The target is peptidase M23 from an unclassified Streptomyces, possibly a single domain of it: MNRLMRHSVTALAAAAFAVGGLAGTAQAAPAAPSGGDPTLTDVYIWATGVNLRQHPTRNSNVLAVRSTYWLDAVCQKRGEYVHDPAVGGNSWWTAVQEFSGSDIAWVNNLYLRGGEKIAGVPDC

The starting binder is a nanobody, numbered sequentially along its chain: QLQLVESGGGLVQAGGSLRLSCTASGSTILEGWFRQGPGKEREFVAYIIVNSGTTYYADSVKGRFTISRDNAKNTLYLQMNSLKSEDTAVYYCAALTDTLYSRFVWGKGTRVTVSS

A model of the two together, with the target as the first chain:
């Protein structure tokens, strides 16, 4: 029943491998305290088939579709109110960094974890 | 139509410093710097939110690069210190406008070469 042994590196490997690359990146420069600038906030798409759009409106091109997916958020602003009968409505849209960071896409906050307006994401 | 004009690129020795500039011809809501090294995809370097002044940096440049803005001159800056050979790239200014749902506008780029 307990197949949830942390093979995936809870033995330190998870953190080790990547990211922290624990041993291998022990020399990674610490975040400079000067300026106090935050890292981009991670936001999570909890739904399937969520459109990432060119503008904060459904009347704009779909740039990508993501399901149950982590994104880097830049800022949020009001745009078109979106109503989804299954989940409710929301007029807030979040600009996310996409495609190796070379483009911005917009996703309605209705499909992001964190309520109507997401704490930790600054206003545009 | 928004136009972005970069300047300030050049050749510099490792450990040195360089400041890039980008003048915008109109209003923006988000401005940033991206770079494309030889044989690589274009990658994010830094953003600034024009309204609040909030800044973001890629991990690879954090602590060495500073993005800032002169609102009176409508000019974006990137101060690059402690330069390394892996910072060699064409650097692009990018901006998002608050006029009716636009995409990023890109400058033509300015080349930075860091020699060992």
């Amino acid at each position: 029943m307990n197949r949830l042994m942390r093979h995936s590196v809870t033995a330190l490997a998870a953190a080790a491998f990547a990211v922290g690359g624990l041993a291998g990146t022990a020399q990674a420069a610490p975040a400079a305290p000067s300026g106090g600038d935050p890292t981009l906030t991670d936001v999570y798409i909890w739904a399937t088939g969520v459109n990432l759009r060119q503008h904060p409106t459904r009347n704009s091109n779909v740039l990508a579709v993501r399901s149950t997916y982590w994104l880097d958020a830049v800022c949020q602003k009001r745009g078109e109110y979106v109503h989804d009968p299954a989940v409710g409505g929301n007029s807030w849209w979040t600009a996310v960094q996409e495609f190796s960071g070379s483009d911005i896409a917009w996703v309605n906050n209705l499909y992001l974890r964190g309520g109507e307006k997401i704490a930790g994401v600054p206003d545009c | 139509q928004l136009q972005l004009v970069e300047s300030g690129g050049g050749l510099v020795q490792a450990g040195g410093s360089l400041r890039l500039s980008c003048t915008a011809s109109g209003s923006t809501i988000l401005e940033g710097w991206f770079r494309q090294g030889p044989g690589k995809e274009r990658e994010f370097v830094a953003y600034i939110i024009v309204n609040s002044g909030t800044t973001y940096y890629a991990d690879s440049v954090k602590g060495r690069f500073t993005i800032s803005r002169d609102n009176a001159k409508n000019t974006l800056y990137l101060q690059m210190n402690s330069l390394k050979s892996e910072d060699t790239a064409v650097y692009y200014c990018a901006a998002l406008t608050d006029t009716l749902y636009s995409r990023f506008v890109w400058g033509k780029g300015t080349r930075v070469t860091v020699s060992s």

All structures and binding changes here are a computer model's predictions, not measurements.

Is I49M+F104I an upgrade over the starting binder? No, it is a large predicted downgrade. In the starting design, binder I49 rests against target P122 and C124, and binder F104 against target D103 and I104. The mutant cannot be placed reliably on the target, and neither replacement can be blamed alone. The start remains the baseline.

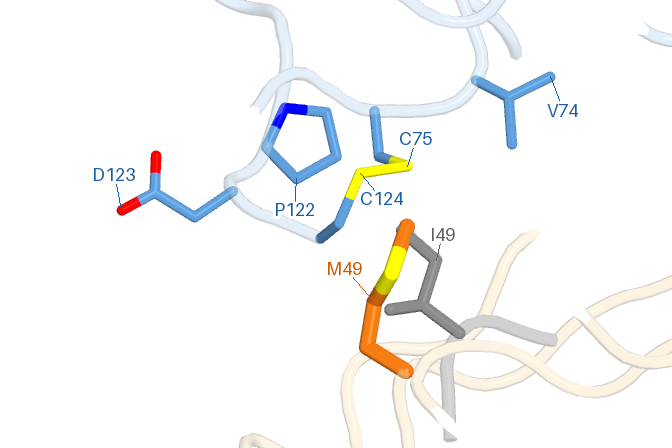
I49M near target V74, P122 and C124, with the old side chain gray, the new one orange and target residues blue. In every panel, a dashed line is a polar contact in that particular model; the description keeps to bonds found in a majority of the models.

Is the Y101A mutant going to bind worse? No, it is predicted to bind better. The tyrosine lies against target H55 and P56. Alanine keeps H55, meets target W106 and forms a backbone hydrogen bond with it, although binder Y47 loses target V74. A smaller side chain may let this version of the loop settle closer. Y101A enters the baseline.

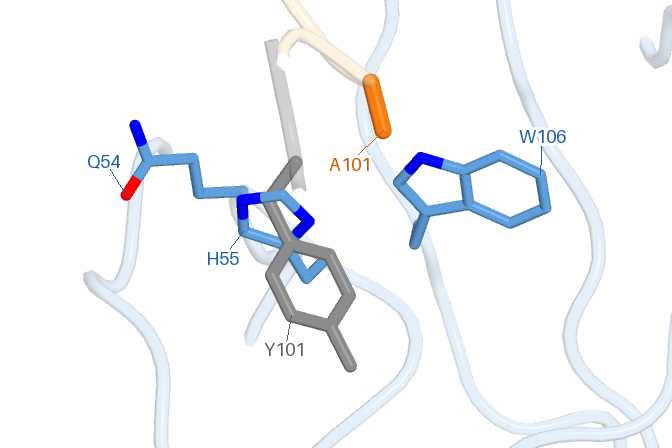
Y101A near target Q54, H55 and W106, with the old binder overlaid on the new pose.

Imagine changing this baseline only by R103E. How would its affinity compare? Predicted affinity is lower. The arginine hydrogen-bonds to the backbone of target G101, while the mutant's pose is uncertain. Glutamate cannot donate such a bond, and its charge may be unwelcome near target D103.

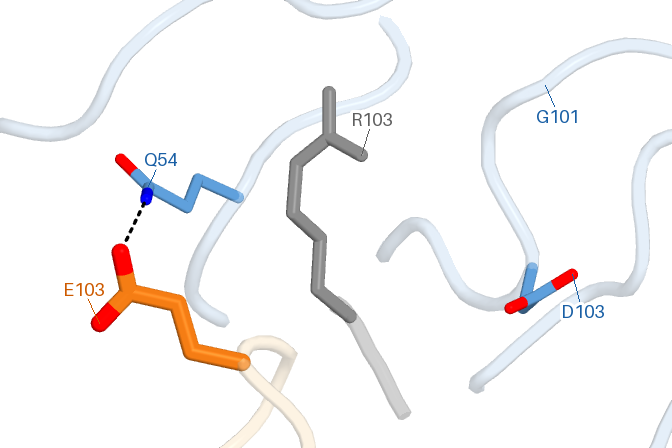
R103E beside target Q54, G101 and D103.

Does I49W+Y56M+L96V+D98H improve on the baseline? No, modelled binding is far worse. Binder I49 touches target P122 and C124, while binder Y56 covers target T39, L40, V74 and P122 and hydrogen-bonds to the V74 backbone. Binder L96 meets target I104, and binder D98 forms a salt bridge with target K77. The mutant has no dependable pose, and disturbed packing or the lost charge could each contribute.

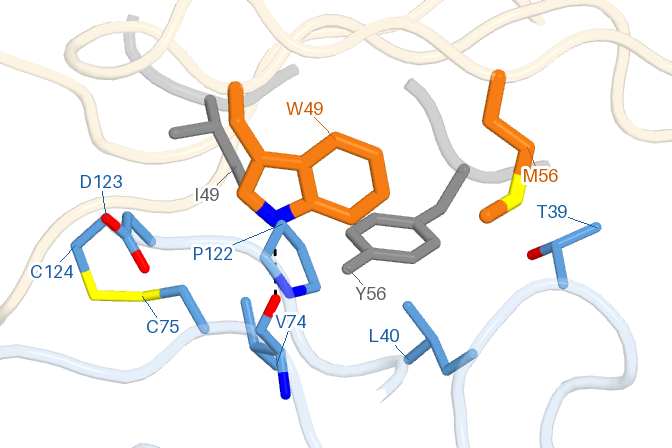
I49W+Y56M among target T39, L40, V74, P122 and C124.

Will L96V alone weaken binding? Yes, the prediction is much worse. The leucine reaches target I104, whereas valine yields no convincing complex. Valine is also hydrophobic, but it is shorter and branches next to the backbone, so reach and shape probably matter here.

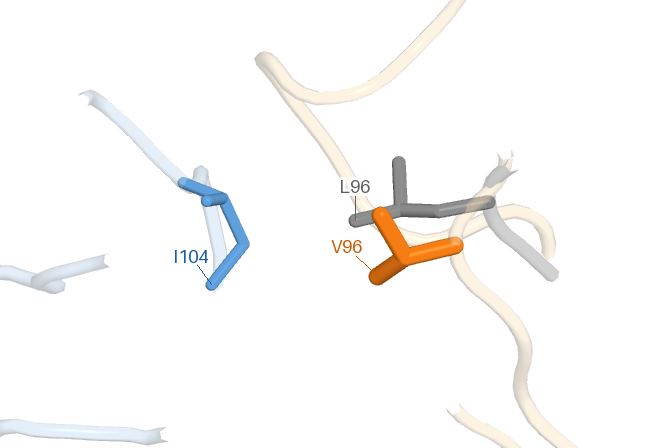
L96V next to target I104.

Suppose the baseline carries A101N+F104Y. What happens to affinity? It is expected to fall steeply. Binder A101 fits against target H55 and W106, and binder F104 lies on target D103 and I104, with a backbone hydrogen bond to D103. Both replacements add size and polarity, which may spoil that fit, but there is no trustworthy pose to confirm this.

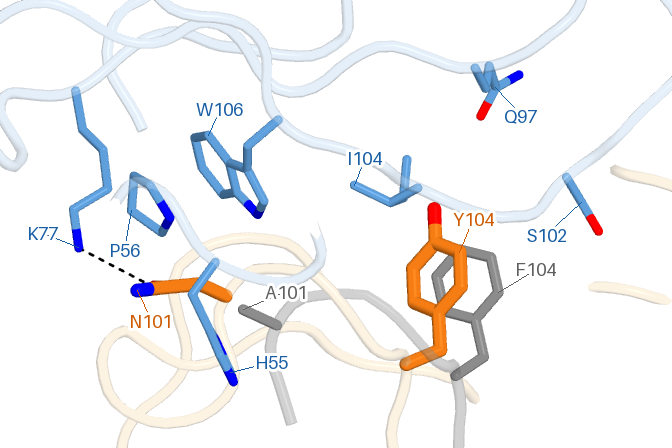
A101N+F104Y near target H55, P56, I104 and W106.

Is A101Y+S102T+R103S+F104L an upgrade? Yes, it is a predicted upgrade, and the pose shifts. Binder Y101 now lies against target H55 and T57 and hydrogen-bonds to N59. Binder position 102 trades contact with target Q54 and backbone pairing with D103 and I104 for packing against P56 and W106, with backbone hydrogen bonds to H55 and W106. Binder S103 lacks the arginine's bond to target G101, and binder L104 keeps only target I104.

Elsewhere, binder I29 gains target K77 and C124, binder Y47 regains target V74, and binder L96 leaves target I104. The rearranged loop apparently accommodates the tyrosine that alanine earlier outranked, though no single replacement can take the credit. All four join the baseline.

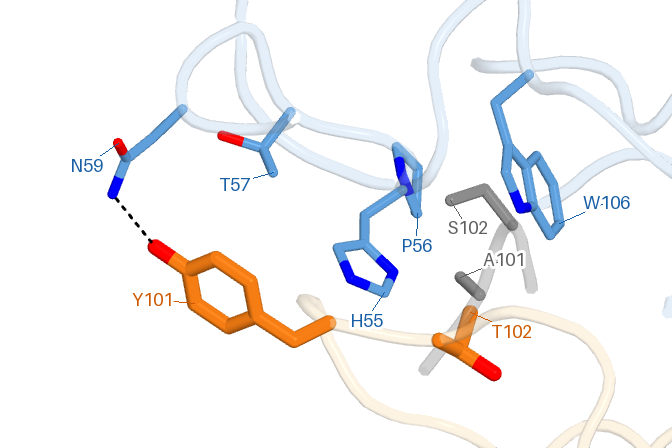
S102T+A101Y near target H55, P56, T57, N59 and W106, with the old binder overlaid on the new pose.

Is Y47R+Y56N going to bind worse? Yes, far worse in the model. Binder Y47 contacts target V74 and I104 and hydrogen-bonds to Q97. Binder Y56 contacts target L40 and P122 and bonds to the V74 backbone. No clear pose emerges for the mutant, plausibly because charged or small polar side chains cover this hydrophobic surface poorly.

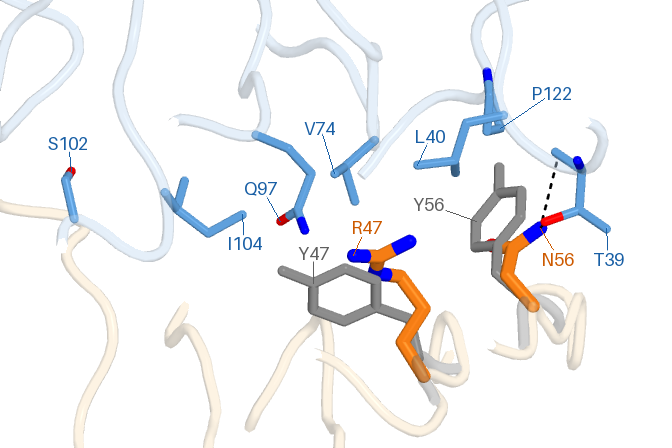
Y47R+Y56N among target L40, V74, Q97, I104 and P122.

Picture the baseline with L96Y+Y101I+T102Y+L104I. How does affinity compare? Computed affinity is much lower. In the baseline, binder L96 and T102 lean on target W106, binder Y101 bonds to target N59, and binder L104 touches target I104. The new rings may crowd W106, and isoleucine cannot make the N59 bond, but the mutant's placement is too uncertain to tell.

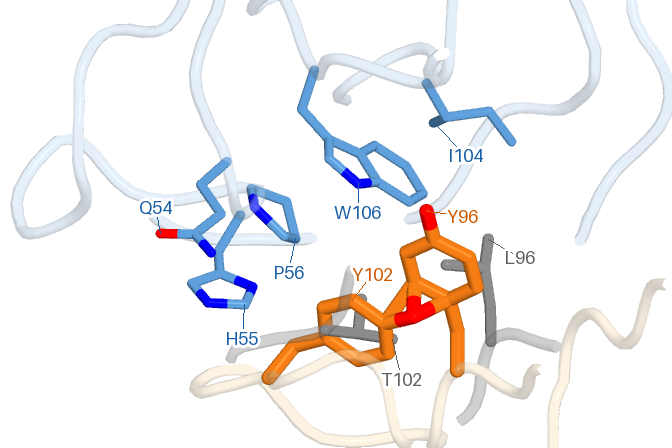
T102Y+L96Y near target H55, P56, I104 and W106.

Is L30V a step up? No, it is a large predicted step down. Leucine sits against target V74, whereas valine only grazes target C75. Binder I49 also loses target P122, and binder L96 loses target W106, suggesting that leucine's length helps seat the wider interface.

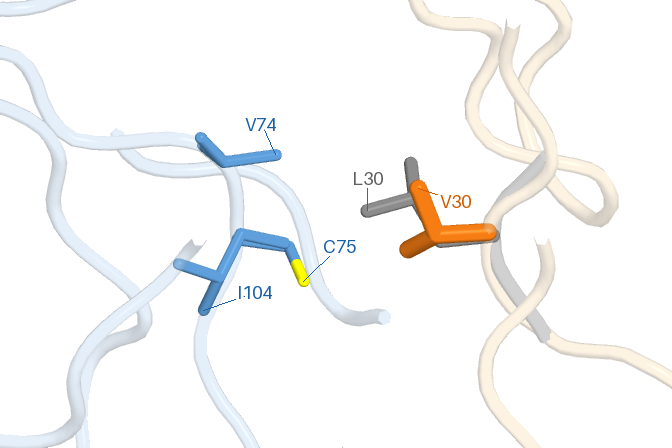
L30V beside target V74, C75 and I104.

Will Y47T+I49L+Y56M+D98Q bind less well? Yes, it is predicted to bind far less well. The mutant removes both tyrosines around target V74, reshapes the side chain against target P122 and C124, and gives up the charge paired with target K77. It finds no reliable pose, and these effects cannot be separated.

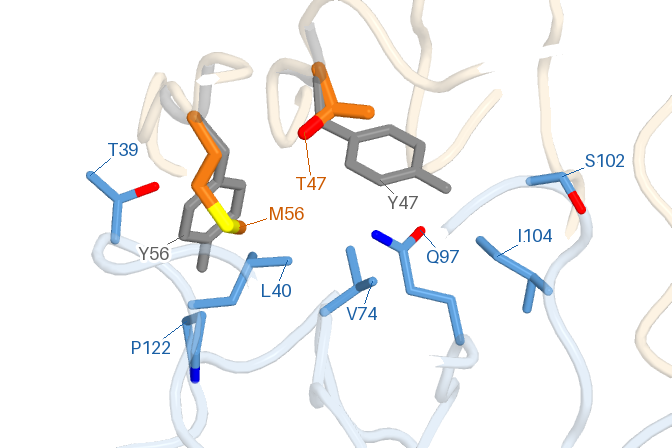
Y56M+Y47T near target L40, V74, Q97 and P122, with the mutant overlaid on the earlier pose.

Imagine a binder differing from the baseline only by T54I+T97R. Where would its affinity stand? It is predicted to be much higher. Neither threonine touches the target consistently, nor does the new R97, but binder I54 reaches target P122, whose ring suits a hydrophobic partner. Binder R42 gains a hydrogen bond to the backbone of target S102, and binder F44 pairs backbones with target G101. Target I104 regains binder L96 and loses binder Y47. The isoleucine offers the more direct explanation, but it is not tested alone. Both replacements enter the baseline.

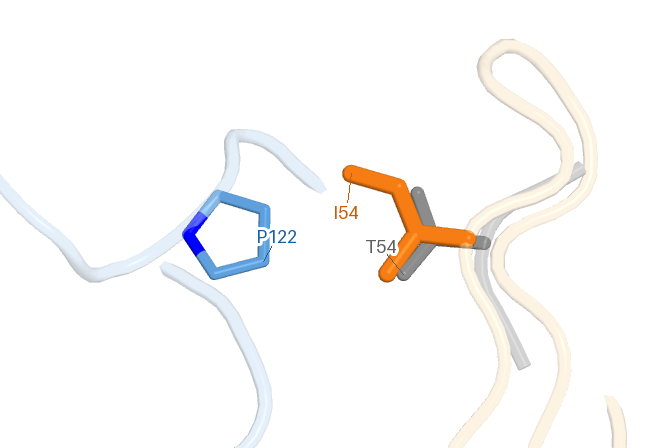
T54I next to target P122.

Does S103H+L104E upgrade this baseline? No, it is a steep computed downgrade. Binder S103 only brushes target Q54 and H55, and histidine makes fuller contact with H55. However, binder position 104 exchanges packing against target I104 for a negative charge near target D103. Binder T102 gains a hydrogen bond to target W106, but binder R42 and F44 lose their bonds. Repulsion and lost hydrophobic contact probably outweigh the gains.

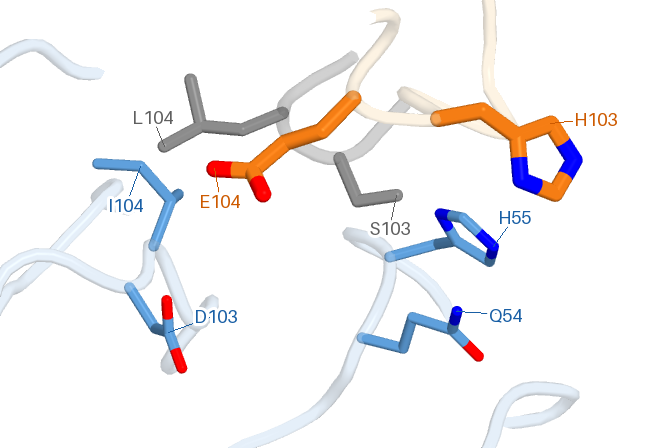
L104E+S103H near target Q54, H55, D103 and I104.

Is Y47S+Y101R going to bind worse? Yes, by a wide predicted margin. Binder Y47 rests on target V74 and bonds to Q97, while binder Y101 rests on target H55 and T57 and bonds to N59. Serine is probably too short, and arginine perhaps too flexible, to substitute, although the mutant gives no credible pose to inspect.

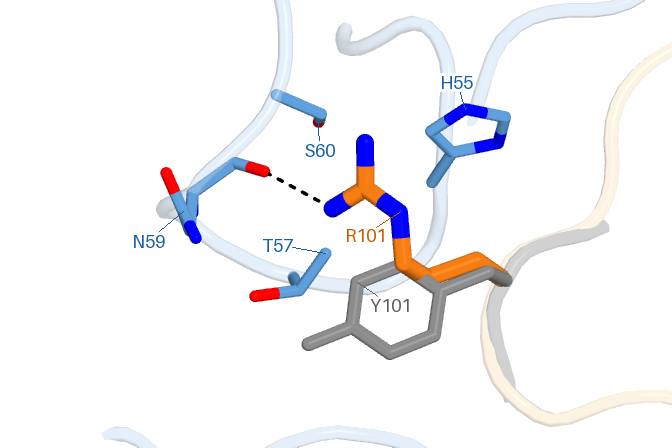
Y101R beside target H55, T57, N59 and S60.

Suppose the only change is Y101Q. How does affinity compare? Modelled affinity is far lower. Glutamine merely skims target H55 and loses T57 and N59. Binder I29 leaves target K77, and the bonds from binder R42 and F44 disappear, although binder L104 gains target D103. Since alanine beats tyrosine in the starting loop, the ring's value seems to depend on its neighbours and the pose.

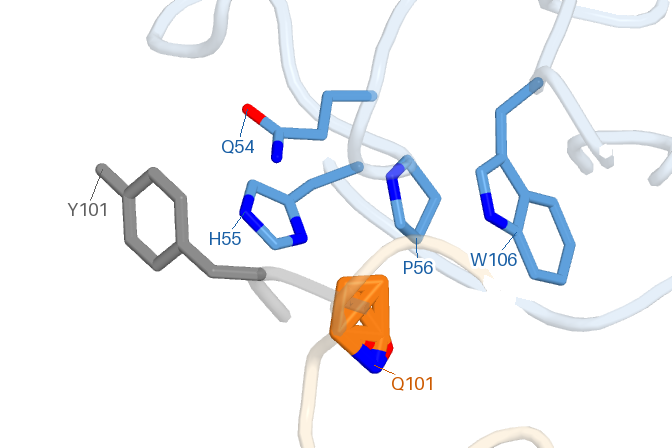
Y101Q near target Q54, H55, P56 and W106, with the old binder overlaid on the new pose.

Is I29W+Y47I+Y101L+S103L an upgrade? No, predicted binding drops sharply. Binder I29 fits against target K77 and C124, where tryptophan may be too bulky, while binder S103 makes little contact. Replacing the tyrosines removes the hydroxyls available to target Q97 and N59. Without a settled pose, the cause remains open.

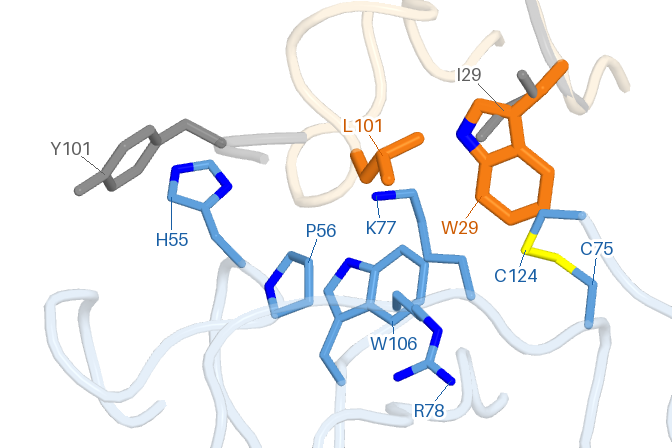
Y101L+I29W near target H55, P56, K77 and C124, with the mutant overlaid on the earlier pose.

The best design overall is the start plus T54I+T97R+S102T+R103S+F104L, with a confidently modelled interface and far better predicted binding: QLQLVESGGGLVQAGGSLRLSCTASGSTILEGWFRQGPGKEREFVAYIIVNSGITYYADSVKGRFTISRDNAKNTLYLQMNSLKSEDTAVYYCAALRDTLYTSLVWGKGTRVTVSS

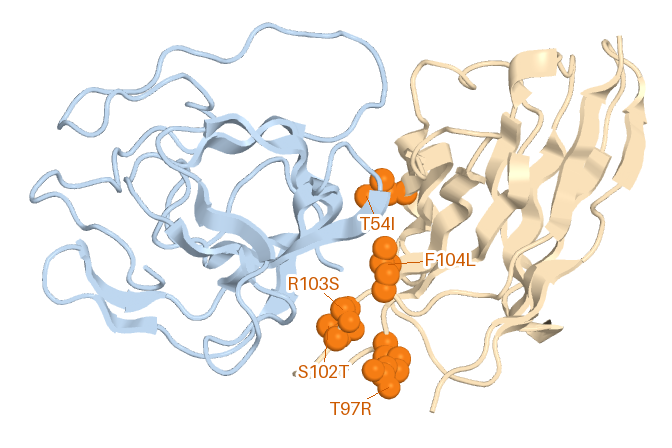
The whole final complex, with the target pale blue, the binder pale orange and side chains that differ from the start as orange spheres.

Against this target, the predictions favor hydrophobic side chains with enough reach: binder L30 on target V74, binder I49 and I54 on target P122, and binder L96 and L104 on target I104. They also favor tyrosines at binder positions 47 and 56, covering target V74, Q97, L40 and P122, though that evidence comes from combined replacements. In the final loop, binder Y101 and T102 supply packing and hydrogen bonds around target H55, N59 and W106.

The predictions most clearly disfavor shortening binder L30 or L96 to valine, or exchanging Y101 for glutamine in the final loop. They also argue against acidic side chains at binder positions 103 and 104, near target D103.